Side-chain substitutions in a minibinder for a DnaA domain protein

The target is the chromosomal replication initiator DnaA C-terminal domain-containing protein from Aquimarina algiphila.

Target sequence: MMSDNSLAQQYTYTDLQHSVDELVGKYGLEKAVQMLKIFSQNTQIKVTNPRRLKLITDYVVAECAEIFDVNEQQLSSSTIREYREARMACYHLLSKYTGSSYARIGQRFGWEYHNVFYFYHKCEEILSLPGYYKNFIKMYNALEASTINFISKLN

Starting binder sequence: DDFSPSAVELELPNGLRPILVFSESGIVSIFVRNEKGRYVEEEIPLERLAAMSPEELAALVERIRRR

Nothing here comes from a binding experiment; every structure and outcome is a prediction.

Is the Val21→Ile mutant predicted to be a better binder than the starting design? Yes, it is. Val21, on the binder's second strand, rests against target Lys153 and Leu154. Isoleucine keeps those contacts and also reaches target Phe150, so its extra carbon probably fills out a hydrophobic patch while preserving the branched shape that suits a strand. This mutant becomes the parent, the design on which further substitutions are made.

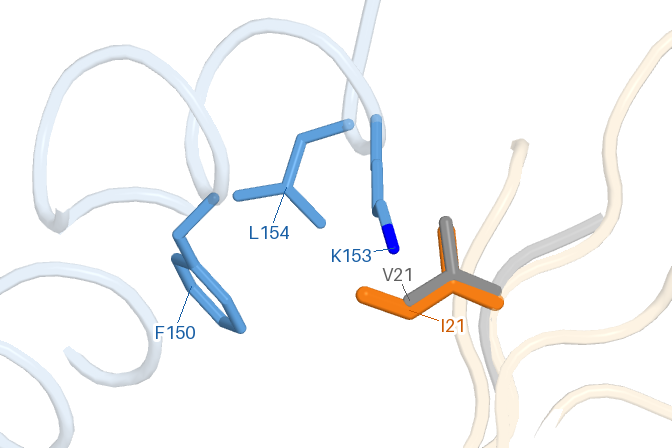
Val21→Ile beside target Phe150, Lys153 and Leu154, with the old side chain gray, the new one orange and target residues blue. Throughout, dashed lines are the polar contacts of just the one model drawn; only those that persist from model to model count as bonds in the text.

Would a mutant with Ser4→Tyr and Met52→Pro be preferred over the parent? No, the parent is predicted to bind far better. Binder Ser4 makes backbone hydrogen bonds to target Asn49 and Pro50, whereas tyrosine bonds to the backbone of target Leu154 and Asn155 instead. Binder Ser6 and Ala7 lose hydrogen bonds too. In another loop, Pro52 gains a backbone bond to target Asn42, which methionine only grazes. The rearranged N-terminal loop may be the cost, but neither substitution is tested alone.

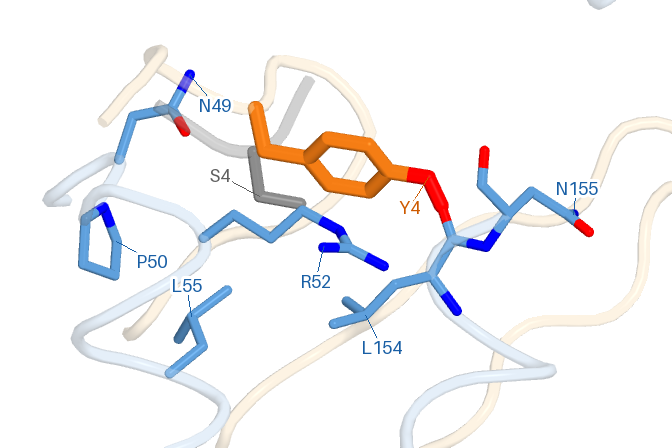
Ser4→Tyr with target Asn49, Pro50, Leu154 and Asn155.

True or false: Leu10→Met weakens the binder. False; predicted binding barely shifts. Either side chain, on the binder's first strand, lies against target Ile45 and Val47, suggesting that this nonpolar surface accepts both shapes. The parent keeps Leu10.

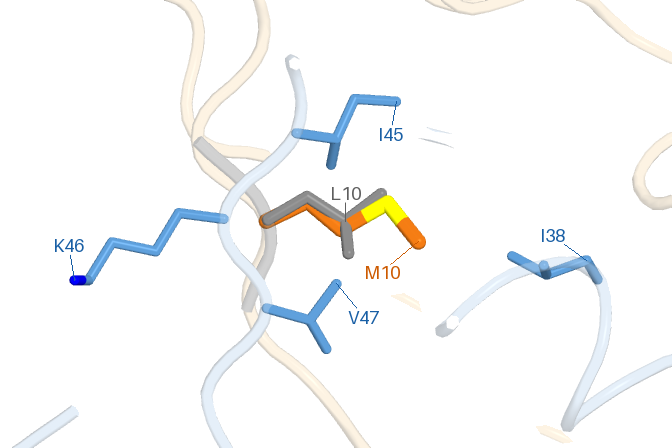
Leu10→Met with target Ile38, Ile45, Lys46 and Val47.

Is the mutant carrying Phe22→Ile and Glu41→Asp a stronger binder than the parent? No, it is predicted to be weaker. On the second strand, Ile22 still meets target Tyr27 and Met35 but loses the ring's contact with target Phe39. On the fourth, Asp41 gives up glutamate's salt bridge to target Lys153. Both replacements may simply be too short, though their effects cannot be separated. Neither is kept.

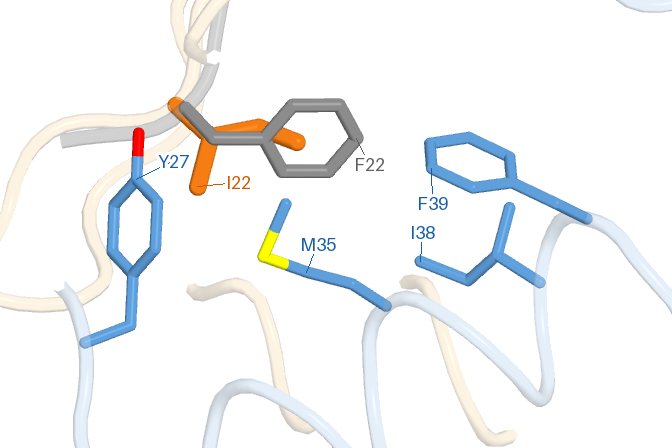
Phe22→Ile with target Tyr27, Met35, Ile38 and Phe39.

Does the Ser4→Glu mutant bind the target more tightly than the parent? Yes, its computed binding is tighter. Unlike tyrosine, glutamate preserves this loop position's backbone bonds to target Asn49 and Pro50. It also settles against target Arg52, Leu55 and Leu154 and forms a salt bridge with the arginine. Adding a complementary charge while keeping those backbone bonds is the likely benefit. Glu4 joins Ile21 in the parent.

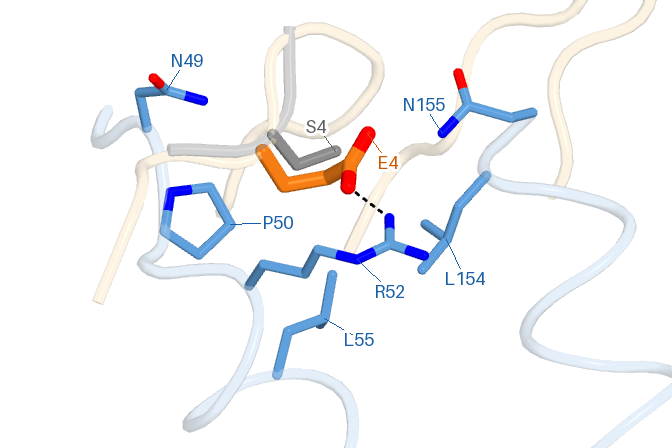
Ser4→Glu with target Asn49, Pro50, Arg52, Leu55 and Leu154.

Do Phe3→Pro and Glu24→Pro together make a better binder than the parent? No, the two are predicted to be on par. Both positions lie in binder loops. Pro3 stays against target Arg51 but leaves Asn49, and Pro24 touches target Lys26 and Tyr27 just as glutamate does. Neither the aromatic ring nor the acid appears essential, and the parent stands.

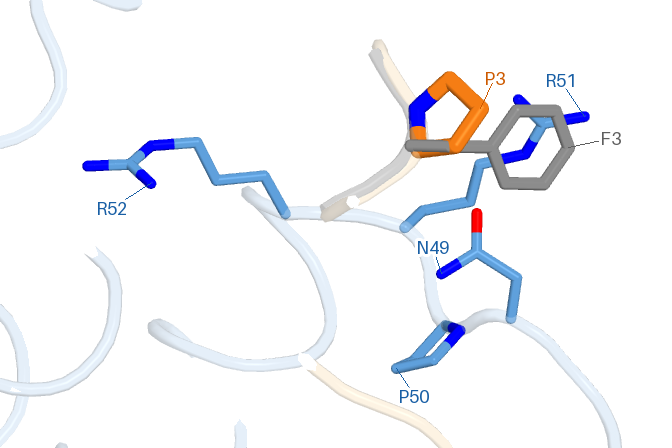
Phe3→Pro with target Asn49, Pro50, Arg51 and Arg52.

Would the Arg38→His mutant be preferred for engaging the target? No; neither it nor the parent is expected to bind better. Histidine, on the binder's fourth strand, remains in contact with target Glu66 but lacks arginine's salt bridge to it. That charge pair seems to contribute little. Arg38 stays.

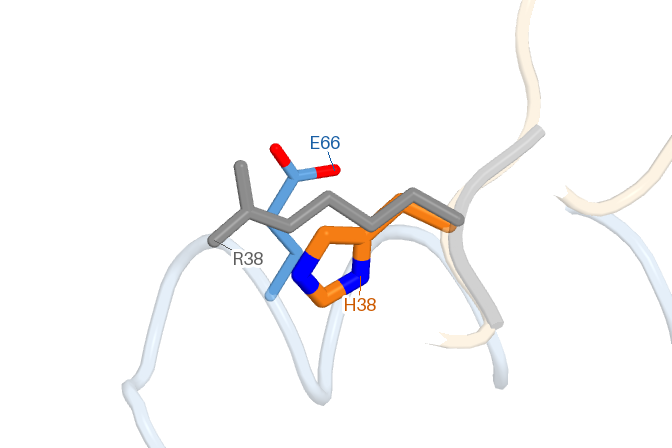
Arg38→His with target Glu66.

True or false: combining Phe31→Lys with Tyr39→Ala weakens the binder. True, and the predicted loss is large. In the parent, Phe31 on the third strand nestles against target Tyr59, Phe150 and Lys153, while Tyr39 on the fourth covers target Tyr59 and Ala62. The mutant sits differently, with Lys31 by target Gly99 and Ala39 by target Lys96 and Tyr97. Replacing the rings with a charge and a methyl group probably removes a hydrophobic anchor. The pair is discarded.

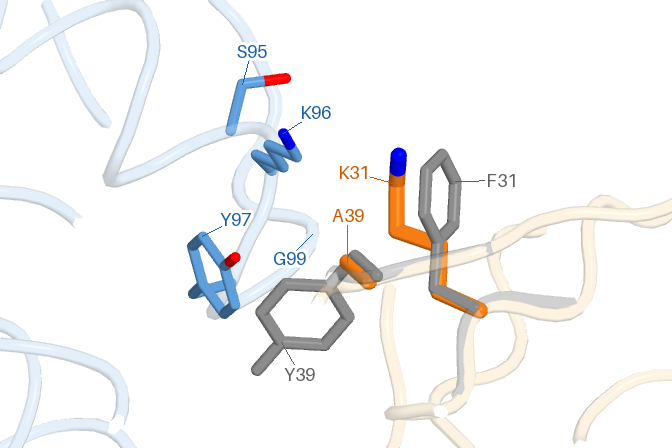
Tyr39→Ala and Phe31→Lys with target Ser95, Lys96, Tyr97 and Gly99, the old binder overlaid on the new pose.

Is the Phe31→Leu mutant a stronger binder than the parent? No, it is modelled as equivalent. Leucine holds on to target Tyr59 and Phe150, although target Lys153 loses both its contact with this position and its salt bridge to binder Glu43. A nonpolar side chain therefore seems sufficient here, even without a ring. The parent retains Phe31.

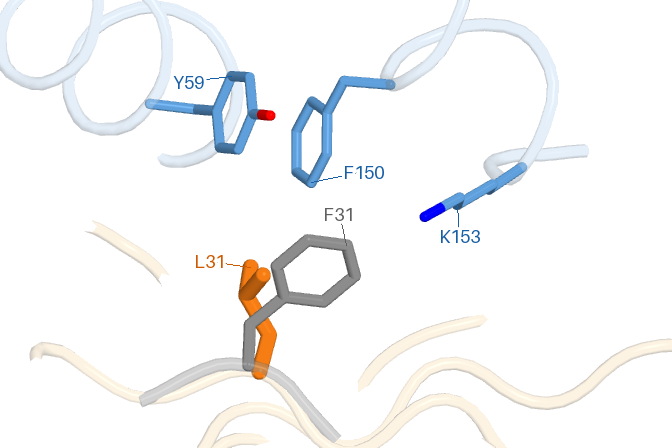
Phe31→Leu with target Tyr59, Phe150 and Lys153.

Does the mutant with Asp1→Gly and Glu41→Asp hold the target more tightly than the parent? No; predicted binding is weaker. At the binder's N-terminus, Asp1 touches and hydrogen-bonds to target Arg51 and Leu53, while glycine merely brushes Arg51. Asp41 again fails to bridge to target Lys153. Both mutants containing Asp41 fare worse, which casts suspicion on the shorter acid without isolating it. The parent is unchanged.

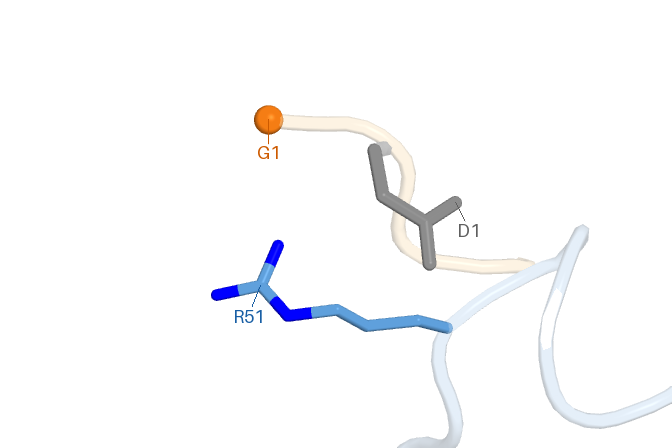
Asp1→Gly with target Arg51, the old binder overlaid on the new pose.

Is a binder with Ile21→Met and Ser23→Ile better than the parent? No, it is predicted to be much poorer. The local contacts of these second-strand residues do not explain why: Met21 still meets target Phe150, Lys153 and Leu154, and position 23 hardly reaches the target in either form. Farther off, the binder's N-terminal contacts rearrange, with Asp1 losing its hydrogen bonds to target Arg51 and Leu53. Either substitution could be responsible, and both are dropped.

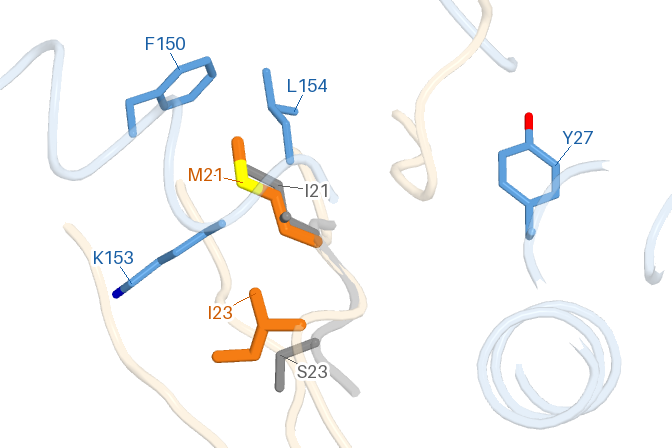
Ile21→Met and Ser23→Ile with target Tyr27, Phe150, Lys153 and Leu154.

Would the Ala7→Ser mutant be preferred over the parent? No, the predictions favor the parent by a wide margin. Ala7, on the binder's first strand, fits against target Pro50 and makes a backbone hydrogen bond to target Asn49. Serine loses both, and binder Asp1 also loses its bonds to target Arg51 and Leu53. The added hydroxyl may fit poorly in a snug nonpolar spot, unsettling the neighboring loop. Ala7 remains.

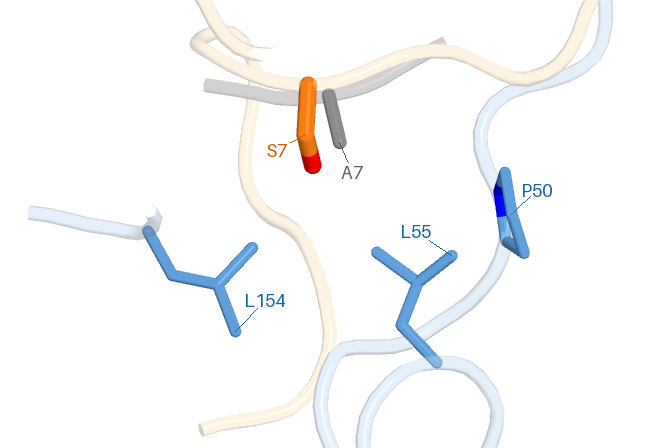
Ala7→Ser with target Pro50, Leu55 and Leu154.

True or false: Phe3→Val makes a weaker binder. False; computed binding hardly changes. Valine keeps this loop position's contact with target Asn49 and loses the one with Arg51, the reverse of proline. The two results suggest that position 3 is fairly permissive. The parent keeps Phe3.

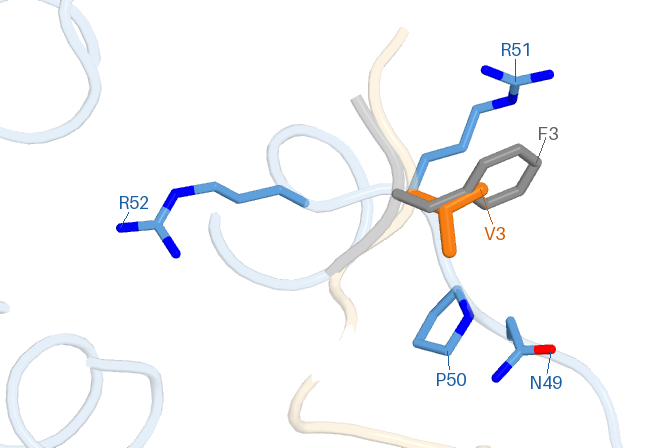
Phe3→Val with target Asn49, Pro50, Arg51 and Arg52.

Is the mutant with Ser6→Asn and Pro18→Ala a stronger binder than the parent? Yes, it is predicted to be stronger. In the binder's N-terminal loop, Ser6 bonds to the backbone of target Leu154. Asparagine instead bonds to the backbone of target Lys153 and Asn155 and lies against Leu154 and Asn155. Binder Asp2 also takes over from Asp1 in bonding to target Leu53. Position 18, on the second strand, has no lasting target contact before or after, so Asn6 is the likelier contributor, though an indirect effect of Ala18 is possible. Both enter the parent.

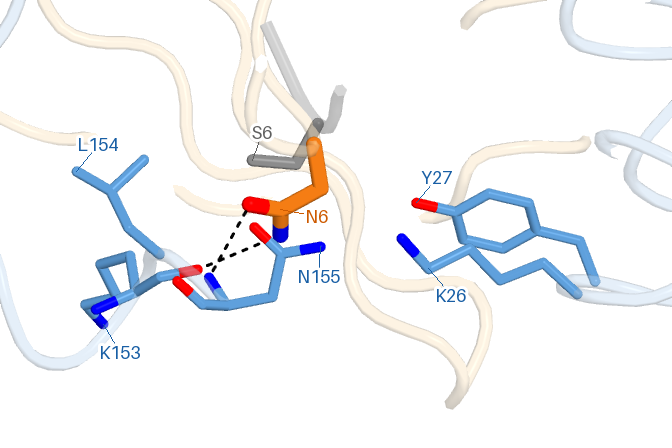
Ser6→Asn with target Lys26, Tyr27, Lys153, Leu154 and Asn155.

Does the Ser25→Arg mutant bind more tightly than this parent? No, predicted binding is essentially unchanged. Serine and arginine alike only skim target Lys31 from this binder loop, so the added charge apparently finds no partner. Ser25 stays.

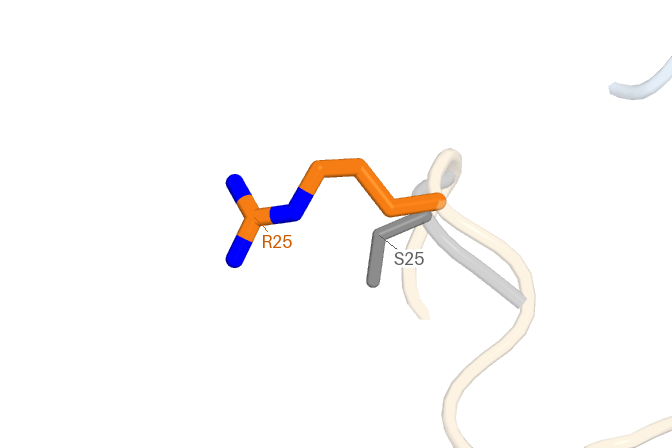
Ser25→Arg, with no target residue near enough to draw.

Is the Glu9→Asp mutant a better binder than the parent? No, they are expected to be on par. Both first-strand residues pair backbone to backbone with target Thr48. Aspartate avoids glutamate's closeness to the like-charged target Asp58 but gives up contact with target Pro50 and Leu55, while nearby binder residues gain contacts with target Asn49. These changes may cancel. Glu9 is retained.

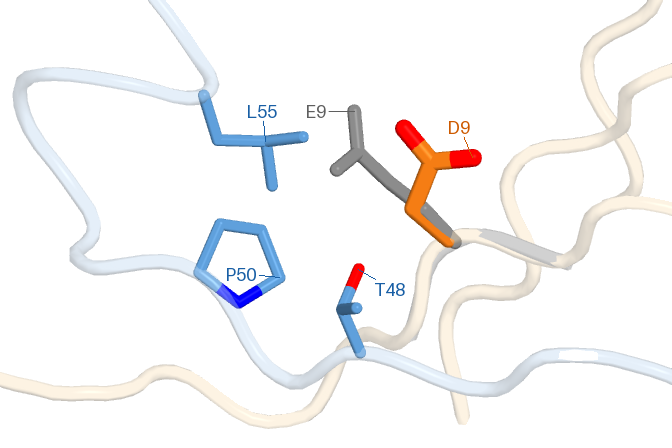
Glu9→Asp with target Thr48, Pro50 and Leu55.

The best design overall carries Ser4→Glu, Ser6→Asn, Pro18→Ala and Val21→Ile. It is predicted to bind far better than the starting design, and its interface is modelled with confidence.

Final binder sequence: DDFEPNAVELELPNGLRAILIFSESGIVSIFVRNEKGRYVEEEIPLERLAAMSPEELAALVERIRRR

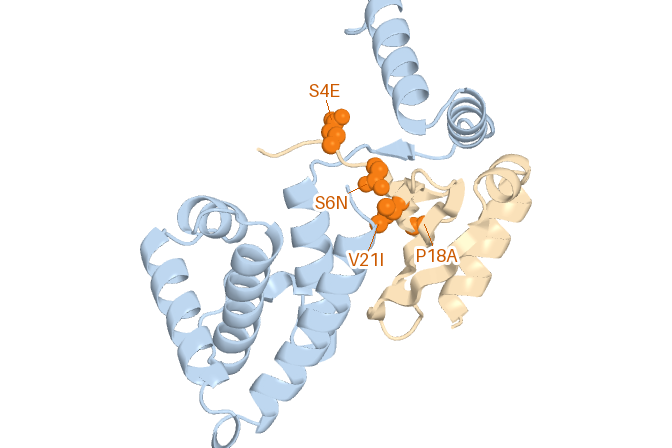
The whole final complex, with the target pale blue, the binder pale orange and side chains that differ from the start as orange spheres.

Against this target, the predictions favor a sheet that presents sizable hydrophobic side chains. Binder Ile21 and Phe31 cover the patch around target Phe150, binder Tyr39 meets target Tyr59, and binder Phe22 reaches target Met35 and Phe39. Leucine serves about as well at binder position 31, as does methionine at position 10. Binder residues 9 and 11 pair with the target's strand through their backbones, while binder Leu46, Leu49 and Ala50, never varied, lie along the target helix bearing Gln34 and Ile38.

Around this core, the predictions favor polar groups with enough reach: binder Asn6 for the target's C-terminal backbone and binder Glu41 for target Lys153. Glutamate is also favored at binder position 4, although its salt bridge to target Arg52 does not persist in the final model. Binder position 7 does much better with alanine than with serine, whereas positions 3, 9, 24, 25 and 38 tolerate the replacements tried.

Besides Ser7, the binder changes to avoid are known only as pairs: Lys31 with Ala39, Tyr4 with Pro52, Met21 with Ile23, and Asp41 with either Ile22 or Gly1. Each of these strips away hydrophobic contact or disturbs the hydrogen bonds of the N-terminal loop, and each is predicted to weaken binding.